Nanobody edits against a Pseudomonas DUF465 protein

The binder covers a helical, alanine-rich patch and an adjoining loop on a DUF465 domain-containing protein from Pseudomonas. All structures and effects here are computed, and none has been confirmed by experiment.

Target sequence: MPVKHDLLADLKLNKEELAQHRSKDPRLHQLLDQYDNVDKEVLAAESALAADGPLRTLKERRLKVKKQIVERLRGL

Starting nanobody: EVQLVESGGGVVQPGGSLRLSCVASRITFRLEHVAWYRQTPGNQRDWLATIFSSGRTLYADSVKGRFTVSRDNAKNTVYLQMNSLRPEDTALYYCRDIDHNYWGQGTLVTVSS

In silico complex, binder last:
């Protein structure tokens, strides 16, 4: 799926590697679900033609979750 | 074919309140991400607010603080509570299930003294 592919590229992981991390780390599993959920919300808000301000706020939430995923994978 | 059905529109004085409702025409369709819009003659539909299936909400600046979108999943209904209504809020109000692109036919709100 485009969302998971873009995240995989940013993490420099393939699907199998991410699945292994997800299965072994319940917190990472939760963060990945949060990312998928907020990413779908961003896409819906774009399709709804939401104004730039609210859309930017939602995109900032997505970026925050992505940063938490990166930190978790790097041990930070 | 699924369509949405808005209700609750009417005539109200400035400063008044109305609550709009949005339901699906088929009882088997569960509303997901829903947005409210309004339209005046000769203009495009303006986005007002979105409520996601999660309950998270977004608002246009023009209605923030006066309008509240909410949902009752047990009734499969989305609401738009409109407070402190102004004459410029006069419009045809629509709801939309965003990902399916299902729309209603709209409910008319008139704010006039």
């Amino acid at each position: 799926m485009p969302v998971k592919h873009d995240l995989l590229a940013d993490l420099k992981l393939n699907k199998e590697e991410l699945a292994q991390h997800r299965s072994k780390d319940p917190r990472l599993h939760q963060l990945l679900d949060q990312y998928d959920n907020v990413d779908k919300e961003v896409l819906a808000a774009e399709s709804a033609l939401a104004a730039d301000g609210p859309l930017r706020t939602l995109k900032e939430r997505r970026l925050k979750v992505k940063k938490q995923i990166v930190e978790r994978l790097r041990g930070l | 074919e699924v369509q949405l059905v808005e209700s609750g529109g009417g005539v109200v004085q400035p400063g008044g309140s109305l609550r709009l409702s949005c339901v699906a025409s088929r009882i088997t369709f569960r509303l997901e991400h829903v947005a409210w819009y309004r339209q005046t003659p000769g203009n495009q539909r303006d986005w007002l607010a979105t409520i996601f299936s999660s309950g998270r909400t977004l608002y246009a600046d023009s209605v923030k603080g006066r309008f509240t979108v909410s949902r009752d999943n047990a009734k499969n209904t989305v609401y738009l509570q409109m407070n402190s209504l102004r004459p410029e809020d006069t419009a045809l109000y629509y709801c939309r299930d965003i990902d399916h692109n299902y729309w209603g036919q709209g409910t008319l709100v008139t704010v006039s003294s």

Numbering runs sequentially along each chain, without an antibody scheme. At the outset, the binder's framework meets the target loop, with Trp47 against target Leu49, Ala50, Ala51 and Pro54, and Tyr37 hydrogen-bonded to the backbone of target Ala48. The binder's three variable loops, CDR1 to CDR3, cover the helical surface. Each candidate edits the parent sequence, meaning the best design so far.

Candidate 1. CDR2 takes leucine in place of Phe52, which lies against target Glu41 and Leu58, and asparagine in place of Ser54, which hydrogen-bonds to that glutamate. Once these edits are made, the binder is predicted to grip far more loosely than the parent. No reliable pose emerges. Leucine may cover this surface less well than a flat ring.

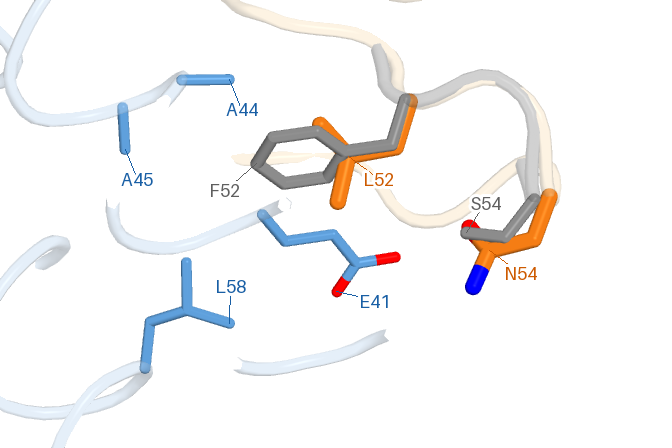
Leu52 and Asn54 overlaid on the parent's pose near target Glu41 and Leu58, with old side chains gray, new ones orange and target residues blue. Throughout, dashed lines are the polar contacts of just the one model drawn; the text counts only contacts that most of the models share.

Candidate 2. Methionine goes in place of CDR2's Tyr59, which grazes target Pro54, and threonine in place of CDR3's Arg96, which hydrogen-bonds to target Ser47 and its backbone. When these are introduced, predicted binding declines sharply, and the binder's placement becomes uncertain. Threonine is probably too short to reproduce arginine's bonds.

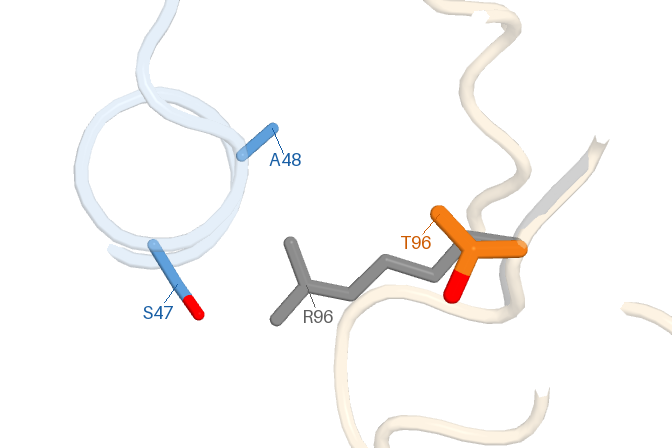
Threonine in place of Arg96, overlaid on the parent's pose beside target Ser47 and Ala48.

Candidate 3. Asparagine goes in place of both Phe52 and Ser54, neighbors of target Glu41. Should the binder carry both, its affinity is expected to fall steeply. The pose is unresolved. A small amide seems a poor partner for target Leu58, although Asn54, shared with candidate 1, could also be responsible.

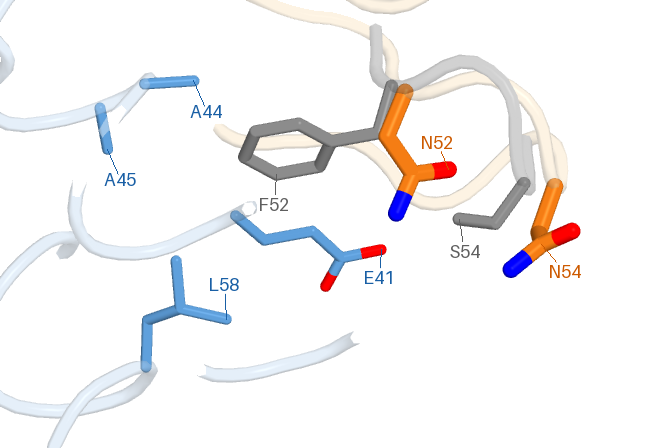
Asn52 and Asn54 overlaid on the parent's pose near target Glu41, Ala44 and Leu58.

Candidate 4. The edits are lysine in place of CDR1's Glu32 and aspartate in place of CDR3's Asn101, neither of which steadily touches the target. In the computational screen, the pair is predicted to weaken binding greatly, leaving no dependable pose. The contacts do not explain this.

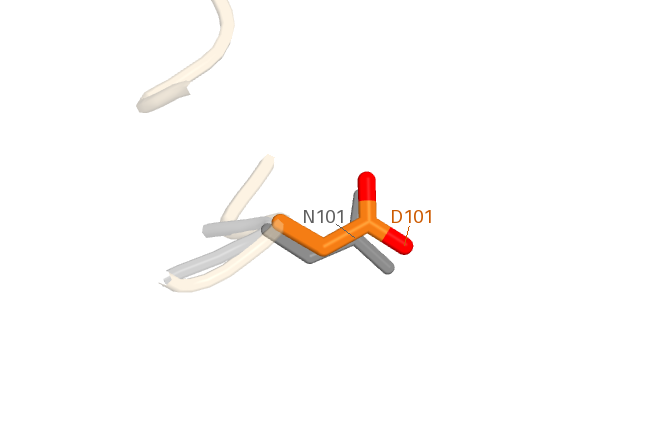
Aspartate in place of Asn101, overlaid on the parent's pose, with no target residue near enough to draw.

Candidate 5. Valine goes in place of the binder's CDR2 Leu58, which rests on target Pro54, and histidine in place of Arg96, the partner of target Ser47. The modelled grip is much looser, with no settled placement. Both side chains shorten, so either may fall short of its partner.

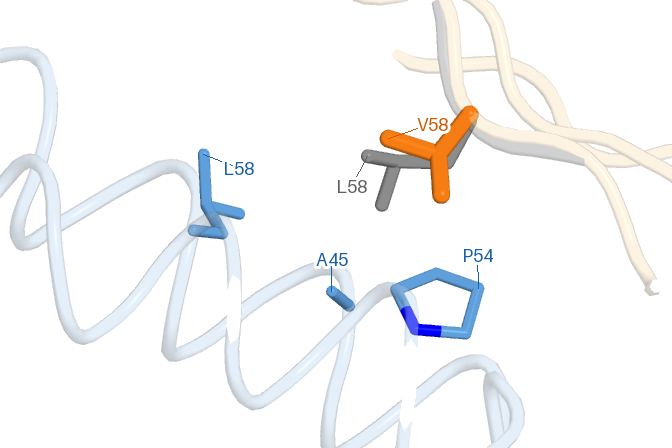
Valine in place of binder Leu58, overlaid on the parent's pose near target Pro54 and Leu58.

Candidate 6. Lysine goes in place of CDR2's Arg56, which forms a salt bridge with target Glu41 near the like-charged target Arg61, and glycine in place of Arg96, bonded to target Ser47. With these introduced, computed binding drops heavily and no trustworthy pose remains. Lysine preserves the charge, but glycine removes a hydrogen-bonding side chain entirely, a plausible cost.

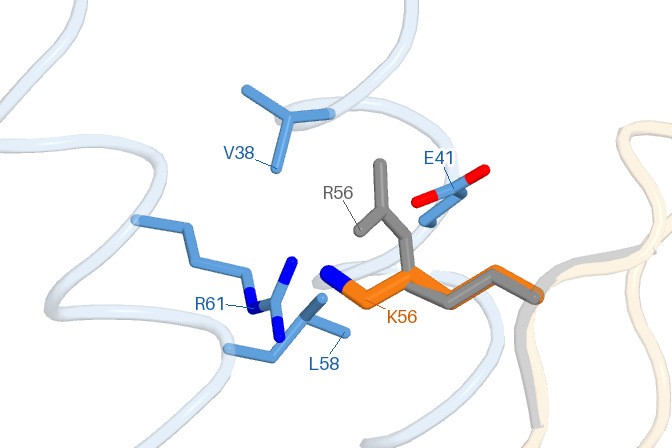
Lysine in place of Arg56, overlaid on the parent's pose near target Glu41 and Arg61.

Candidate 7. CDR2 takes valine in place of Thr50, which brushes target Ala48, and CDR3 takes threonine in place of Asp99, which brushes target Ala44. Should the binder carry these, its predicted affinity will rise, and this becomes the parent sequence. Neither new residue makes steady contact, and Arg96 keeps only its backbone bond to target Ser47. The contacts leave the gain unexplained, though swapping a hydroxyl for a methyl may suit the nonpolar surroundings.

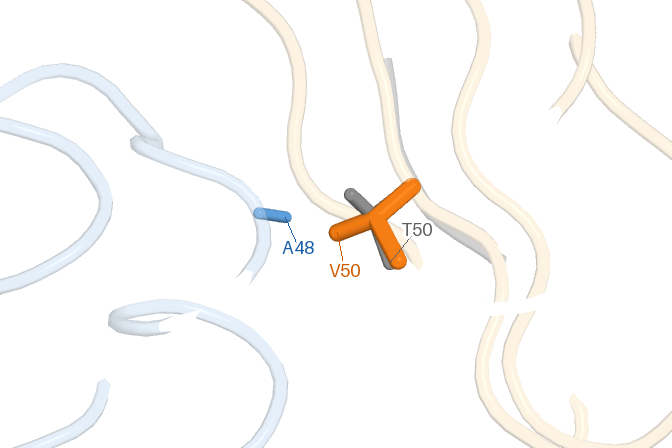
Valine in place of Thr50, beside target Ala48.

Candidate 8. Threonine goes in place of both Ser54, bonded to target Glu41, and binder Leu58, resting on target Pro54. The screen predicts much weaker binding. Both contacts survive, so their presence alone is insufficient. A short, polar threonine may cover the proline ring less well than leucine.

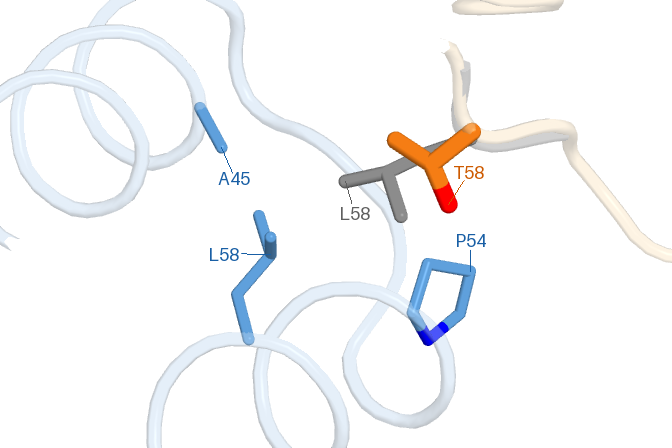
Threonine in place of binder Leu58, near target Ala45, Pro54 and Leu58.

Candidate 9. Isoleucine goes in place of Phe52, now touching target Glu41, Ala44 and Leu58, and leucine in place of CDR3's Ile98, which sits on target Ala44 and Ala48. Once both are made, the binder is expected to hold far more loosely. It finds no convincing pose. Both positions stay hydrophobic, suggesting that shape matters at one or both.

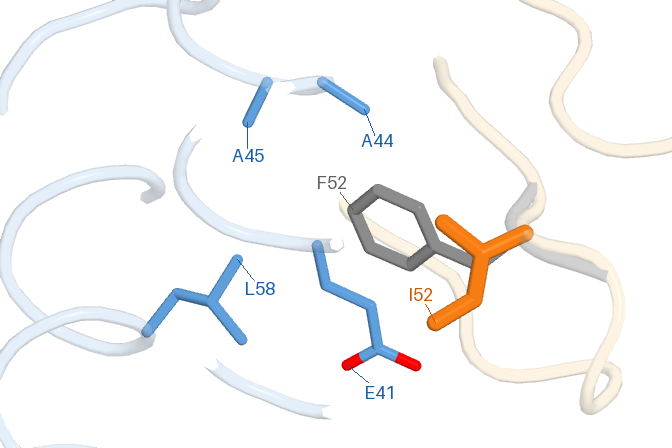
Isoleucine in place of Phe52, overlaid on the parent's pose near target Glu41, Ala44 and Leu58.

Candidate 10. Phenylalanine goes in place of binder Leu58, over target Pro54, and leucine in place of Ile98, over target Ala44 and Ala48. When these are introduced, predicted binding declines steeply. Phe58 reaches target Pro54, Thr57 and Leu58, Leu98 retains both alanines, and Val50 meets target Leu49. Arg96 trades its bond to the target Ser47 backbone for contact with target Ala48, while His33 loses target Ala44 and Trp47 loses target Ala50. The new shapes may nudge the binder out of its seat.

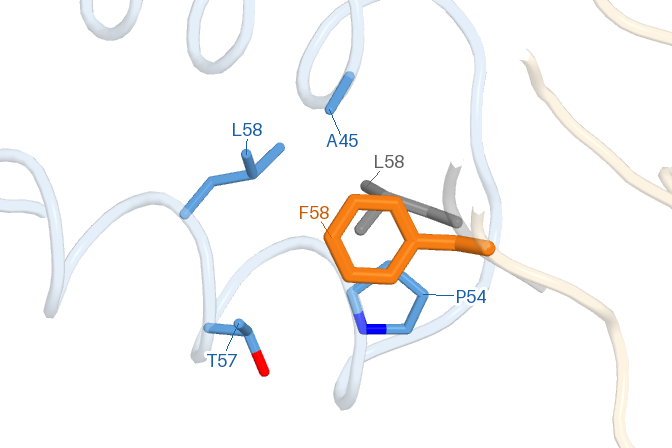
Phenylalanine in place of binder Leu58, near target Pro54, Thr57 and Leu58.

Candidate 11. Tyrosine goes in place of both CDR1's Ala35, which skims target Ala48, and Arg96, bonded to the target Ser47 backbone. With both aboard, modelled affinity falls a long way, and the pose is undetermined. Two rings may crowd this site while giving up arginine's bond.

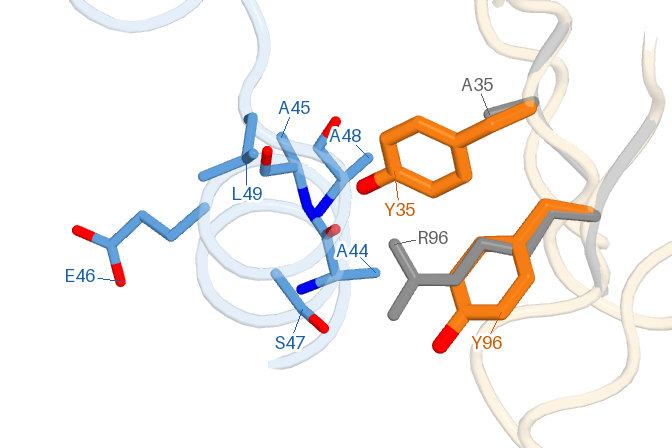
Tyr35 and Tyr96 overlaid on the parent's pose along target Ala44 to Leu49.

Candidate 12. Glycine goes in place of Ser54, bonded to target Glu41, and aspartate returns in place of Thr99, which has no steady contact. The screen predicts stronger binding, so this becomes the parent sequence. Gly54 has no lasting contact, and Asp99 again grazes target Ala44. The serine's bond thus looks dispensable. Glycine may ease the CDR2 turn, but the two edits cannot be separated.

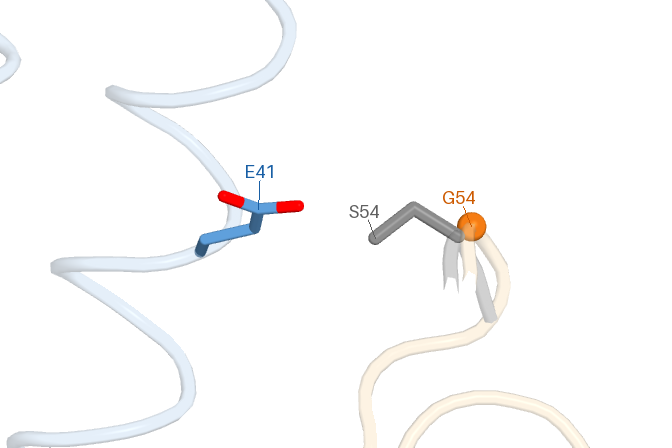
Glycine in place of Ser54, near target Glu41.

Candidate 13. Phenylalanine goes in place of Arg56, which lies against target Glu41 and Arg61 and pairs with the former, and serine in place of Ile98, on target Ala44, Ser47 and Ala48. Once these are made, the predicted grip is far looser, without a credible pose. Losing the salt bridge, the hydrophobic cover or both could account for it.

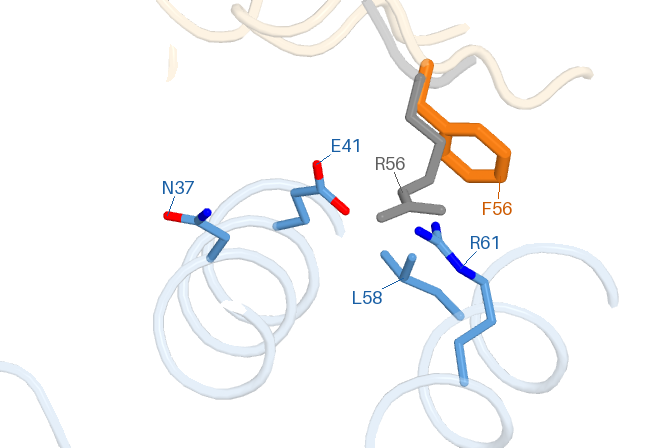
Phenylalanine in place of Arg56, near target Glu41 and Arg61.

Candidate 14. Lysine goes in place of Glu32, which has no steady contact, and threonine in place of Arg56, the charged partner of target Glu41. When these are introduced, computed binding declines greatly. Thr56 still touches and hydrogen-bonds to target Glu41, while Lys32 stays out of steady contact. A neutral bond may be a poor substitute for the salt bridge, although Lys32 also appears in candidate 4 and may contribute.

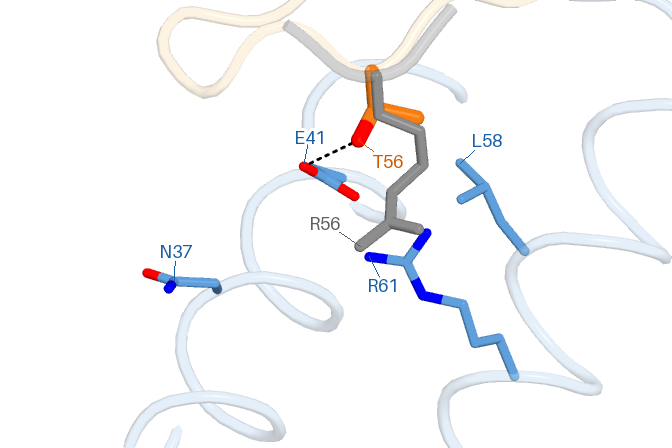
Threonine in place of Arg56, near target Asn37, Glu41 and Arg61.

Candidate 15. CDR1 takes serine in place of Thr28, which has no regular target partner, and alanine in place of His33, which leans on target Ala44. Should the binder carry these, its expected affinity will fall sharply. Its placement is uncertain, perhaps because removing the ring leaves a gap over the target's small side chain.

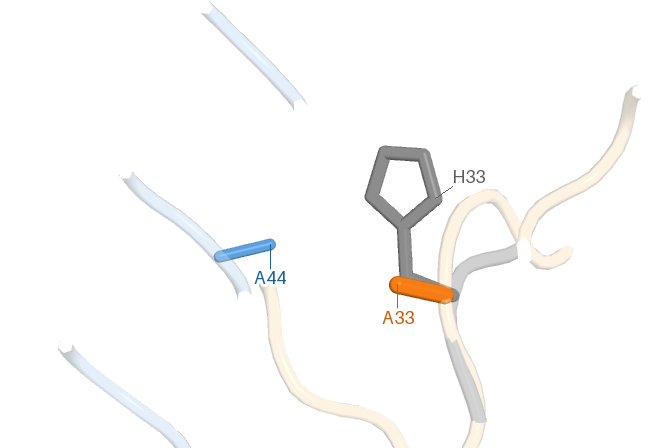
Alanine in place of His33, overlaid on the parent's pose beside target Ala44.

Candidate 16. Methionine goes in place of binder Leu58, on target Pro54, and threonine in place of Arg96, bonded to the target Ser47 backbone. The screen predicts far weaker binding and yields no reliable pose. Every replacement of Arg96 shares this result, which implicates its long, charged side chain, though always alongside another edit.

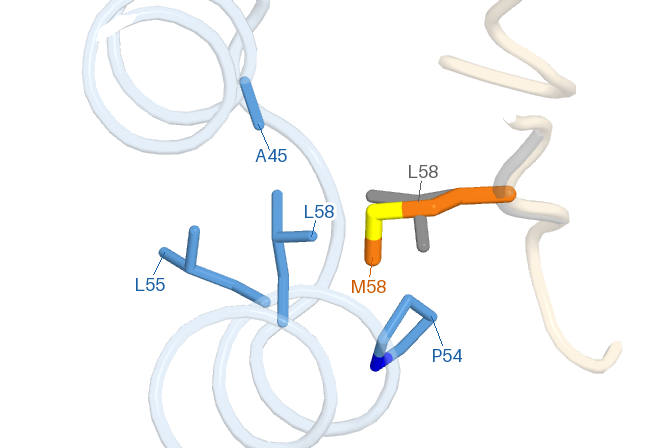
Methionine in place of binder Leu58, overlaid on the parent's pose near target Pro54 and Leu58.

The best design is candidate 12, which differs from the start only by Val50 and Gly54. It is predicted to bind far better than the starting nanobody, with moderate confidence in its modelled interface.

Final sequence: EVQLVESGGGVVQPGGSLRLSCVASRITFRLEHVAWYRQTPGNQRDWLAVIFSGGRTLYADSVKGRFTVSRDNAKNTVYLQMNSLRPEDTALYYCRDIDHNYWGQGTLVTVSS

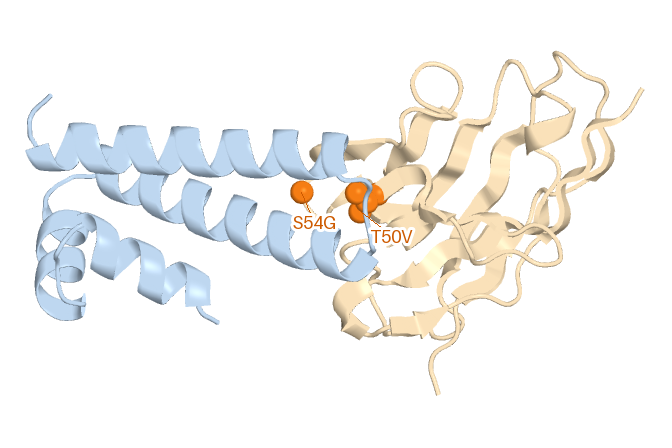
The whole final complex, with the target pale blue, the binder pale orange and side chains that differ from the start as orange spheres.

The predictions favor close-fitting cover for this target's small nonpolar side chains, supported by a few polar anchors. On the binder, that means a ring at His33 and branched Ile98 over target Ala44, aromatic Phe52 against target Glu41 and Leu58, and medium-sized, nonpolar Leu58 on target Pro54. Long, positive Arg56 pairs with target Glu41, and Arg96 reaches the target Ser47 backbone. Framework Tyr37 and Trp47 hold the region around the target loop but are never edited. Nonpolar Val50 and minimal Gly54 are favored together, without steady contacts of their own.

The predictions argue against shortening either arginine, removing the rings, reshaping binder Leu58 or Ile98, or adding bulk at binder Ala35. Since all edits come in pairs, each single-position preference remains an inference.